# Mutating an antibody Fv against a molybdopterin synthase sulfur carrier subunit

The target was the molybdopterin synthase sulfur carrier subunit from Oomycota: MKIKVLYFASAREEIGLREEKLELPETDDKGVITLASLRRLLMDKYPQATATIESITLARNLEYSEDDVALQDGDEVALIPPISGG

The starting antibody Fv was: VH: QITLKESGPTLVKPTQTLTLTCTVSGFSVTKYIVNWIRQPPGKALEWLGVIFKSGKAYYNAAFMSRLTITKDNSKNQVVLTMNNMDPVDTATYYCARLARSDFAPYFDYWGQGTLVTVSS VL: DIQMTQSPSSLSASVGDRVTITCKASQDNDFFAAWYQQKPGKAPKLLIYDTSIRATGVPDRFSGSGYGTDFTFTISSLQPEDIATYFCQQMILGYATFGQGTKLEIK

The predicted pose of the binder on its target:
């Protein structure tokens, strides 16, 4: 599958990219590829940003999403800080 | 022609539940996201909440214990329910369409608003 | 949680004047600002989105800019029809925050 990843705030600064396209398998040994799988892959790819990637919120297709959510071809995923009411 | 229209009661008594319906035309609530915003007389705009295409709603923390936002895709409607109304909740209530851009959403179309007065 | 602090709260100016309104975000999270005009008794109308892009049909005298946490809205030559309250707004997915507004009057 092909997905687009976008980086905001500390993730953008530490990774040095605004966005990138990734090619991922449709499944792995554990079944479908999830946001948790993507988070692990990005932590491995960008060891300088591991702490930030581990804790930052993920949004799939412009909606904040839990790590157990499955990825699909054409998905757009943002590493973005959440905003609570104020 | 894109329009949003708020409908519902204009007067509620304290402790009652307010239900407002946003009926939209010129676009589908399956393709665009509608938010609720209110404005007390002479005061600033207050964002209340949003319902996403998935049906998941997010609320301003100040109101989340009293708010429910739902939608009916077949009727092209978004519904706000607010429990335990108080006179401080007197405001003009708007629904507004979320425009999409990369990571900087904004409200491109607003309903005319409906004034809801909470009084004995 | 992001707060938008807007200044001034009110402003009085003459026709033809350059008017400047500012908003400050409490955090720099790469977010963009939008600006709305609200005339008395009417719903807000979008003027500027993505910090600096004019919405369709908005006259050239309206402009926006921003750097870091500081966002600026400018009317280059004030017209009588520009009497309104102006709001800045920032939104991230699933939450919006408005500035408290600037009431603009003509002297």
């Amino acid at each position: 599958m092909k997905i687009k990843v976008l980086y905001f705030a500390s993730a953008r600064e530490e990774i040095g990219l605004r966005e990138e396209k990734l090619e991922l398998p449709e499944t792995d040994d554990k079944g479908v590829i999830t946001l948790a799988s993507l988070r692990r892959l990005l932590m491995d790819k960008y060891p300088q940003a591991t702490a930030t990637i581990e804790s930052i919120t993920l949004a799939r297709n412009l909606e904040y999403s839990e790590d157990d959510v499955a990825l699909q071809d054409g998905d757009e995923v943002a590493l973005i800080p959440p905003i609570s009411g104020g | 022609q894109i329009t949003l229209k708020e409908s519902g009661p204009t007067l509620v008594k304290p402790t009652q539940t307010l239900t407002l319906t946003c009926t939209v035309s010129g676009f589908s609530v399956t393709k665009y996201i509608v938010n609720w915003i209110r404005q007390p007389p002479g005061k600033a705009l207050e964002w209340l909440g949003v319902i996403f295409k998935s049906g998941k709603a997010y609320y301003n923390a100040a109101f989340m214990s009293r708010l429910t936002i739902t939608k009916d895709n077949s009727k092209n409607q978004v519904v706000l329910t607010m429990n335990n109304m108080d006179p401080v909740d007197t405001a003009t209530y708007y629904c507004a369409r979320l425009a999409r851009s990369d990571f900087a959403p904004y409200f491109d179309y607003w309903g005319q608003g409906t004034l809801v007065t909470v009084s004995s | 949680d992001i707060q938008m602090t807007q200044s001034p709260s009110s402003l009085s100016a003459s026709v033809g004047d350059r008017v400047t309104i500012t908003c400050k975000a409490s955090q720099d999270n790469d977010f963009f600002a939008a600006w709305y005009q609200q005339k008395p008794g009417k719903a807000p109308k979008l003027l500027i989105y993505d910090t600096s892009i004019r919405a369709t049909g908005v006259p050239d005298r309206f402009s926006g800019s921003g750097y870091g946490t500081d966002f600026t809205f400018t009317i280059s030559s004030l017209q009588p029809e520009d009497i309104a309250t102006y709001f800045c707004q920032q939104m991230i997915l699933g939450y919006a925050t408005f500035g408290q507004g600037t009431k603009l009057e003509i002297k």

The site combined hydrophobic strand residues of the target (L6, F8, A78), a loop carrying L62, E63 and Y64, the helix residue R12 and the tail from I80 onward. At the start, heavy F103 lay on the strands, heavy F52, heavy S54 and light L93 met the loop, and light D30 paired with target R12.

Binder residues are labelled heavy or light and numbered sequentially along each chain. All structures, gains, losses and neutral effects here were computed, not measured.

## Trial 1: light G94K

The predicted consequence of light G94K for complex formation was a loss. This CDR-L3 glycine had no stable target contact, and the mutant could not be placed reliably. Glycine allows unusual backbone angles, so the loop may have needed it for its shape.

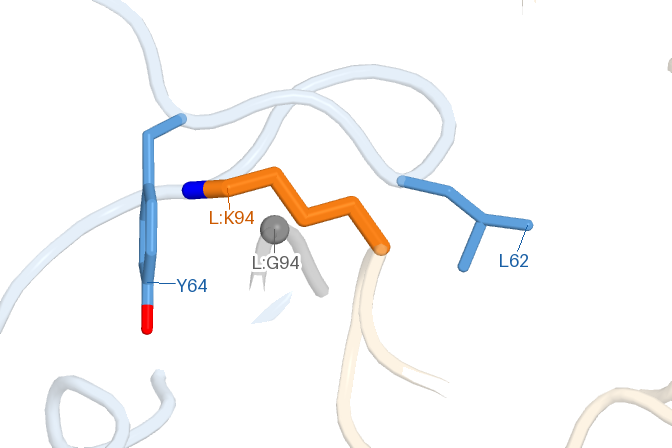
Light G94K near target L62 and Y64, with the old side chain gray, the new one orange and target residues blue. The close-ups each come from a single predicted structure, whose polar contacts are dashed; the text follows the consensus of the predictions, so the two can differ.

## Trial 2: light N29T, F31M and Y95L

With light N29T, F31M and Y95L applied, modelled binding was reduced. Light F31 had rested against target I80, while the other two only grazed the target. The new complex was too uncertain to single out any mutation.

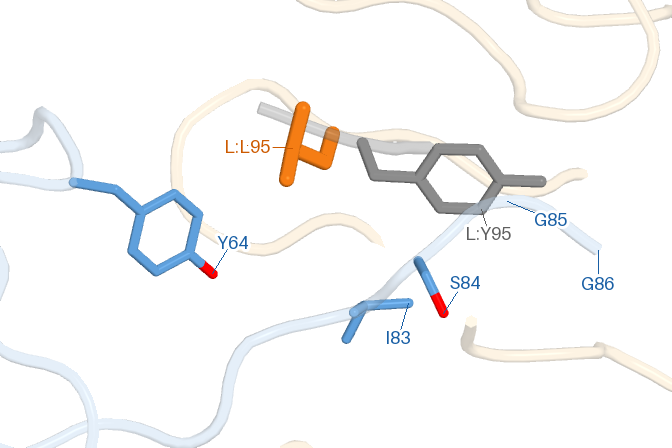
Light Y95L laid onto the earlier pose, near target Y64 and I83 to G86.

## Trial 3: light N29L and Y95K

Light N29L with Y95K yielded a binder expected to grip less firmly than the running best. Light N29 had brushed target F8, A9 and P81, and light Y95 had brushed target I83 and S84. Such faint contacts did not explain the drop, and no dependable pose emerged.

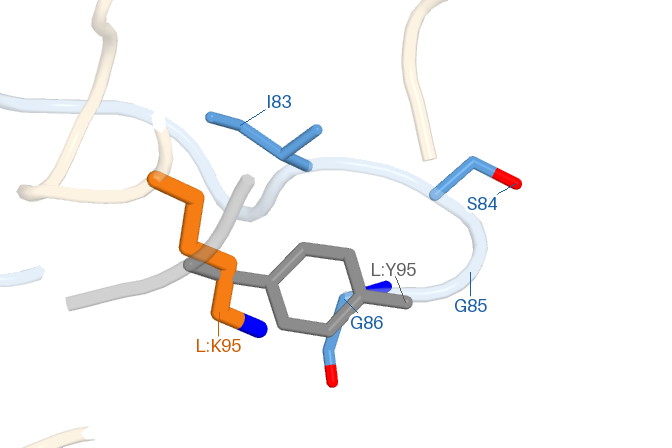
Light Y95K beside target I83 to G86.

## Trial 4: heavy F52E

Heavy F52E seemed unfavorable to predicted binding. The CDR-H2 ring had lain against target E63. A glutamate there probably gave up packing and put two negative charges together, although the mutant's placement was uncertain.

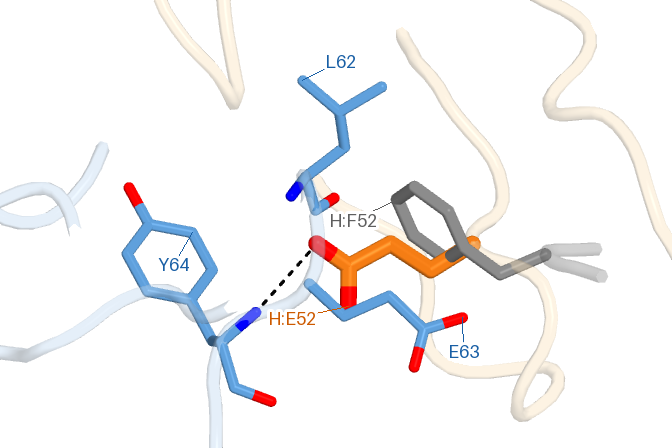
Heavy F52E with target L62, E63 and Y64.

## Trial 5: light Y95L

Light Y95L alone made essentially no difference to computed complex formation and was not kept. The leucine lost the tyrosine's faint touch on target I83 and S84. Light L93 gained packing against target A59 and I80 but lost its backbone hydrogen bond to target Y64, which also lost contact with heavy Y58. The drop in trial 2 therefore probably required at least one CDR-L1 mutation.

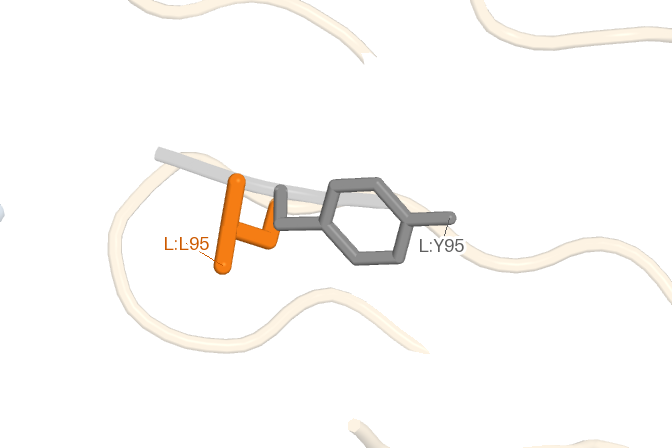
Light Y95L, with the old binder laid onto the new pose and no target residue close enough to draw.

## Trial 6: heavy F103R

With heavy F103R applied, binding was predicted to weaken. This CDR-H3 phenylalanine had covered target L6, F8, L62, E76 and A78, a mostly hydrophobic patch. The mutant had no reliable pose, but burying a charge there would plausibly cost more than nearby target E76 could repay.

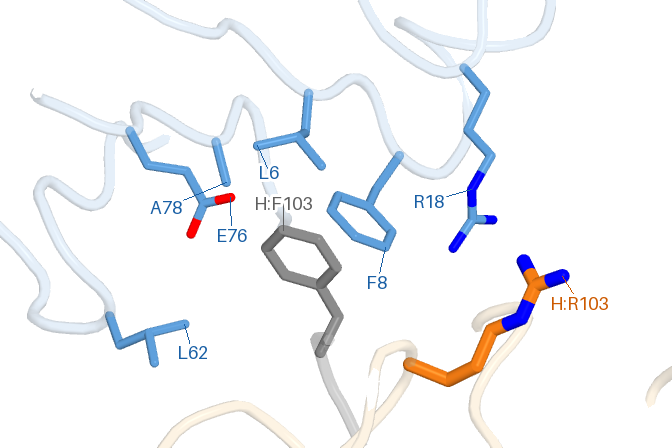
Heavy F103R laid onto the earlier pose, among target L6, F8, L62, E76 and A78.

## Trial 7: heavy R100H

Heavy R100H yielded a binder predicted to grip more firmly, and it became the running best. Both side chains packed against target L62; the compact, mostly neutral histidine may have suited that leucine better than a long cation. Elsewhere, light D1 gained contact with target G86, and light F32 with target R18.

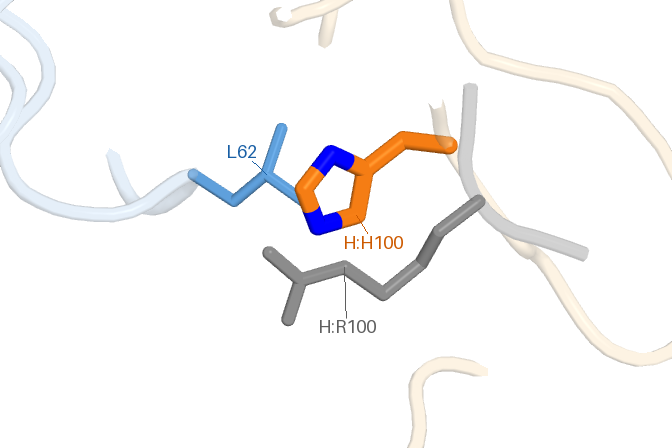
Heavy R100H beside target L62.

## Trial 8: heavy K53Y

Placed in the running best, heavy K53Y seemed inconsequential for modelled binding and was not kept. The lysine had skimmed target N61 and E63, whereas the tyrosine hydrogen-bonded to the N61 backbone and leaned on E63. Heavy L98 also met target L62, and the heavy F103 backbone bonded to target E76, while light D1 left target G86. Added contacts did not guarantee a better prediction.

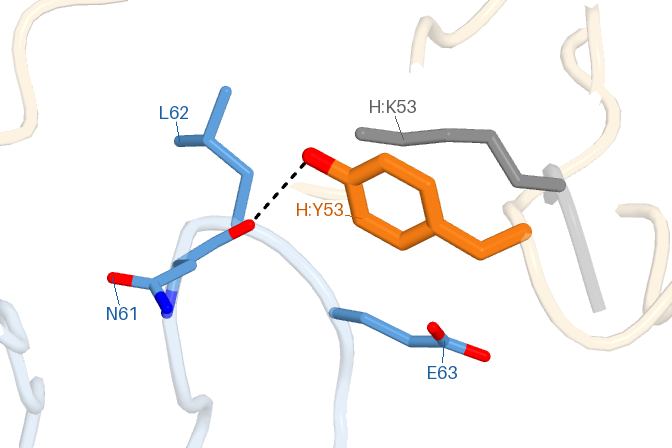
Heavy K53Y with target N61, L62 and E63.

## Trial 9: heavy F52R and S54T, light D28T

The computed consequence of heavy F52R and S54T plus light D28T was a large loss. Target E63 had been held by packing from heavy F52 and a hydrogen bond from heavy S54, while light D28 hardly reached target E13. Disturbing both partners of target E63 was a plausible cause, despite arginine's complementary charge, but there was no trustworthy pose to check.

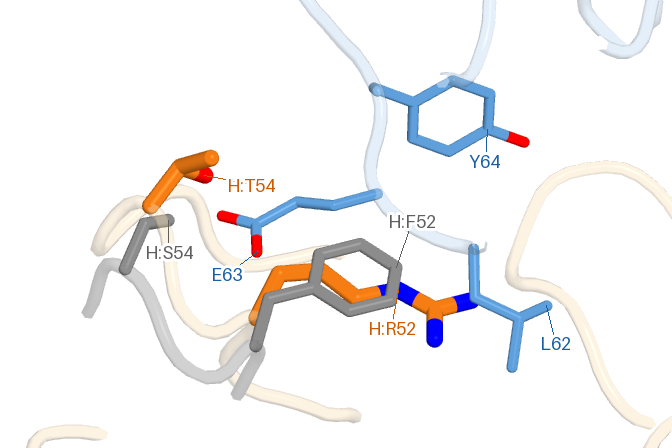
Heavy F52R and S54T laid onto the earlier pose, beside target L62, E63 and Y64.

## Trial 10: heavy F103V, light D30Y and Y95M

With heavy F103V and light D30Y and Y95M applied, predicted binding fell sharply, leaving no credible pose. Valine was probably too small to span the phenylalanine's patch. Light D30 had bonded to the target A9 backbone and formed a salt bridge with target R12, a charge pairing tyrosine cannot supply. Light Y95 had contacted target I83. Any of the three could have contributed.

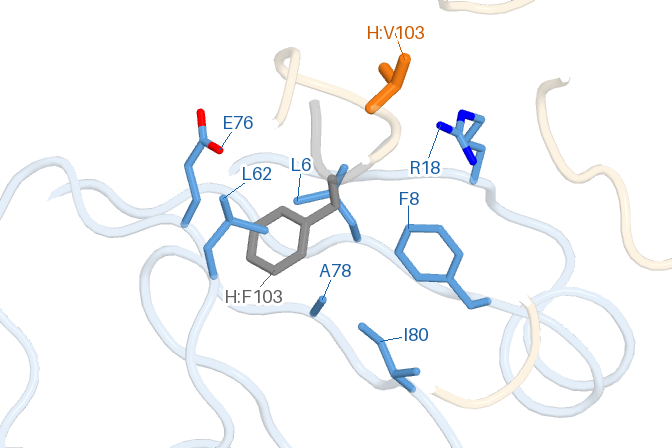
Heavy F103V laid onto the earlier pose, among target L6, F8, L62, A78 and I80.

## Trial 11: heavy K53Y and F107L

Heavy K53Y with F107L gave a binder expected to hold less firmly, and its placement was uncertain. Since heavy K53Y alone had been neutral, adding heavy F107L appeared costly in this background. Heavy F107 had no persistent target contact, so the effect may have run through the shape of CDR-H3.

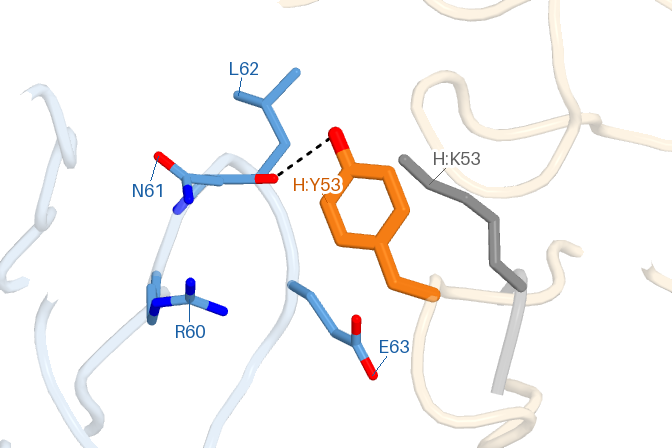
Heavy K53Y near target R60 to E63.

## Trial 12: light F31M and F32P

Light F31M with F32P appeared neutral for computed binding, and neither was kept. Methionine preserved the packing of light F31 against target F8, suggesting that another hydrophobic side chain could serve. Proline dropped the contact of light F32 with target R18. Heavy I33 picked up target L62, and light D1 lost target G86.

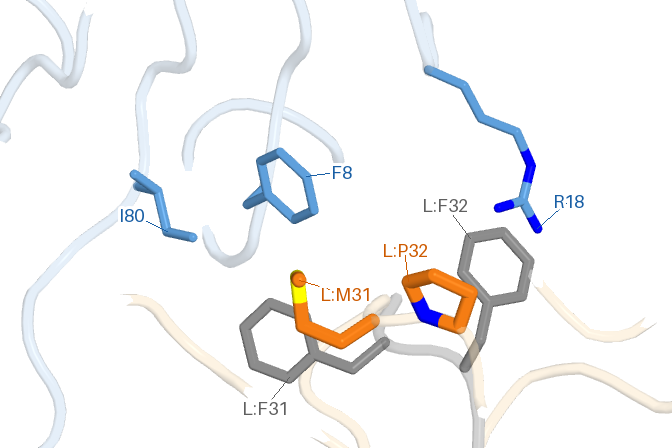
Light F31M and F32P with target F8, R18 and I80.

## Trial 13: light L93T

For light L93T, the predicted effect on complex formation was a loss. The leucine had nestled against target L62 and Y64, its backbone hydrogen-bonding to the latter. Shorter, polar threonine probably covered that surface poorly, though the mutant could not be positioned with confidence.

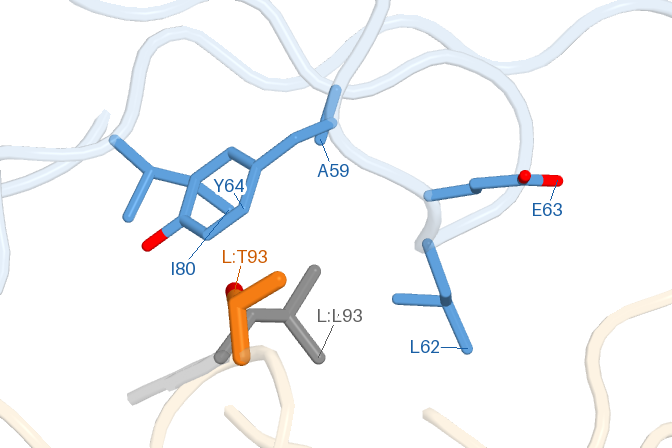
Light L93T among target A59, L62, E63, Y64 and I80.

## Trial 14: heavy A104R and P105L

With heavy A104R and P105L applied, modelled binding was greatly enhanced, and both joined the running best. Neither original residue had a lasting target contact. The arginine sat near the like-charged target R18, and the leucine only grazed target L62. Heavy Y58 gained target I83, but heavy F103, light F32 and light I92 lost target A59, R18 and I80, respectively. These contacts did not explain the gain; replacing proline may have let CDR-H3 settle differently, but neither mutation was tested alone.

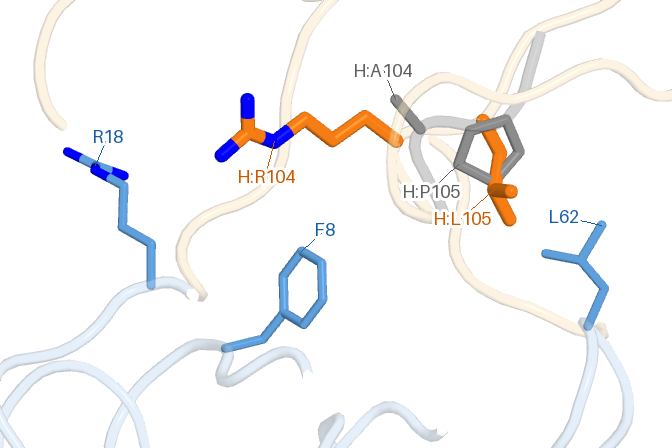
Heavy A104R and P105L near target F8, R18 and L62.

## Trial 15: heavy S54N and H100I, light N29Y

Heavy S54N and H100I with light N29Y yielded a far weaker predicted grip. Heavy S54 had bonded to target E63 through both backbone and side chain, heavy H100 had rested on target L62, and light N29 had skimmed target A9 and P81. The mutant's pose was unresolved, and the three effects could not be separated.

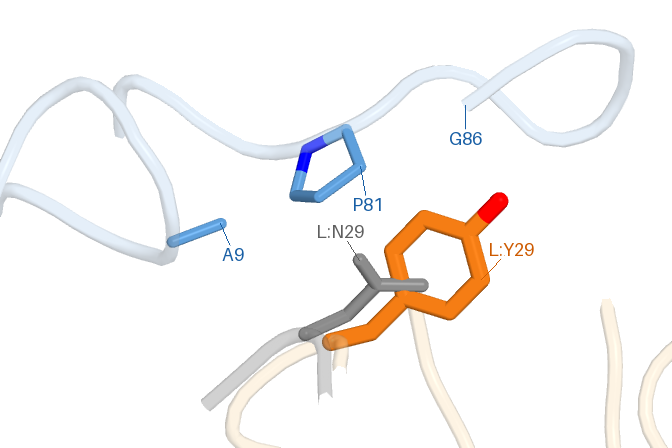
Light N29Y laid onto the earlier pose, near target A9, P81 and G86.

## Trial 16: heavy K53Y, Y106W and F107L

Heavy K53Y, Y106W and F107L together seemed favorable to computed binding and were carried forward. The new tyrosine only brushed target N61, L62 and E63, and the other two positions had no stable target contact before or after. The benefit was probably indirect: heavy F103 regained target A59, light I2 met target I83 as heavy Y58 left it, and light D1 formed a backbone-to-backbone hydrogen bond with target S84. Two of these mutations had fared worse together in trial 11, so heavy W106 or the trial 14 mutations may have changed what the loop could accommodate.

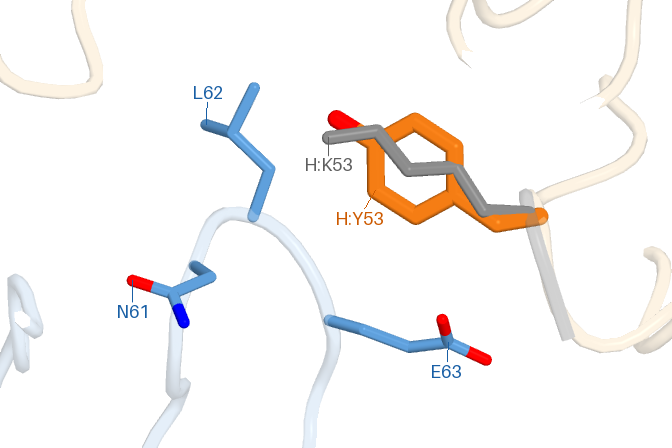
Heavy K53Y beside target N61, L62 and E63.

## Trial 17: light N29Y and L93Y

The modelled consequence of light N29Y with L93Y was a large loss. Light Y29 packed against target P81, where asparagine had grazed target F8 and A9. Light Y93 kept contact with target L62, E63 and Y64 but lost I80, and the hydrogen bond from its own backbone gave way to one from its side chain to the target Y64 backbone. Light Q27 also lost its bond to target S84. The bulkier rings may have displaced the light chain from the target's tail.

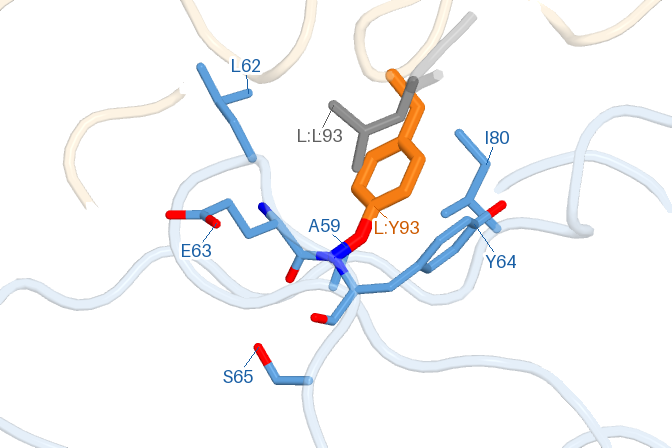
Light L93Y among target A59, L62 to S65 and I80.

## The final design

The overall best came from trial 16 and carried heavy K53Y, R100H, A104R, P105L, Y106W and F107L. It was predicted to bind far better than the start, with moderate confidence in its interface.

Its sequence was: VH: QITLKESGPTLVKPTQTLTLTCTVSGFSVTKYIVNWIRQPPGKALEWLGVIFYSGKAYYNAAFMSRLTITKDNSKNQVVLTMNNMDPVDTATYYCARLAHSDFRLWLDYWGQGTLVTVSS VL: DIQMTQSPSSLSASVGDRVTITCKASQDNDFFAAWYQQKPGKAPKLLIYDTSIRATGVPDRFSGSGYGTDFTFTISSLQPEDIATYFCQQMILGYATFGQGTKLEIK

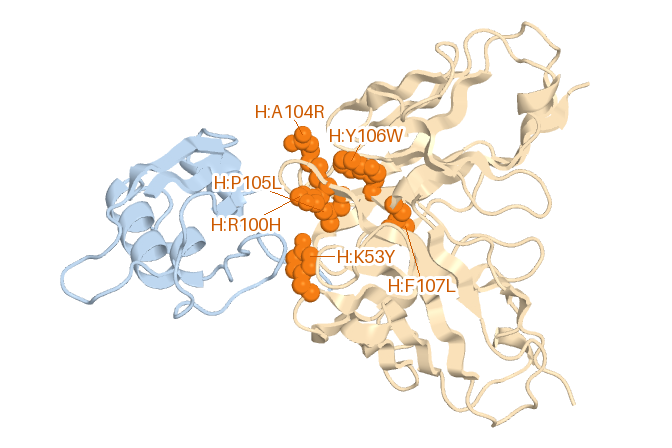
The final complex, with the target pale blue, the binder pale orange and side chains that differ from the start as orange spheres.

## What this target wants from a binder

The predictions favored a large hydrophobic ring at heavy 103 over target L6, F8 and A78, with histidine at heavy 100 and leucine at light 93 around target L62. The best designs kept phenylalanine at heavy 52 and serine at heavy 54 against target E63, a hydrophobic residue at light 31 near target F8, and aspartate at light 30 opposite target R12, although the last three positions were never mutated alone. In the final model, light D1, I2, Q27 and I92 held target I83 and S84.

The predictions disfavored charge at heavy 52 or 103, lysine at light 94, and both variants replacing light L93. Every combination altering light N29 also lost ground, though its own role was never isolated. Overall, they favored preserving the hydrophobic anchors while varying heavy 104 to 107 in combination, even though that stretch made little direct contact with the target.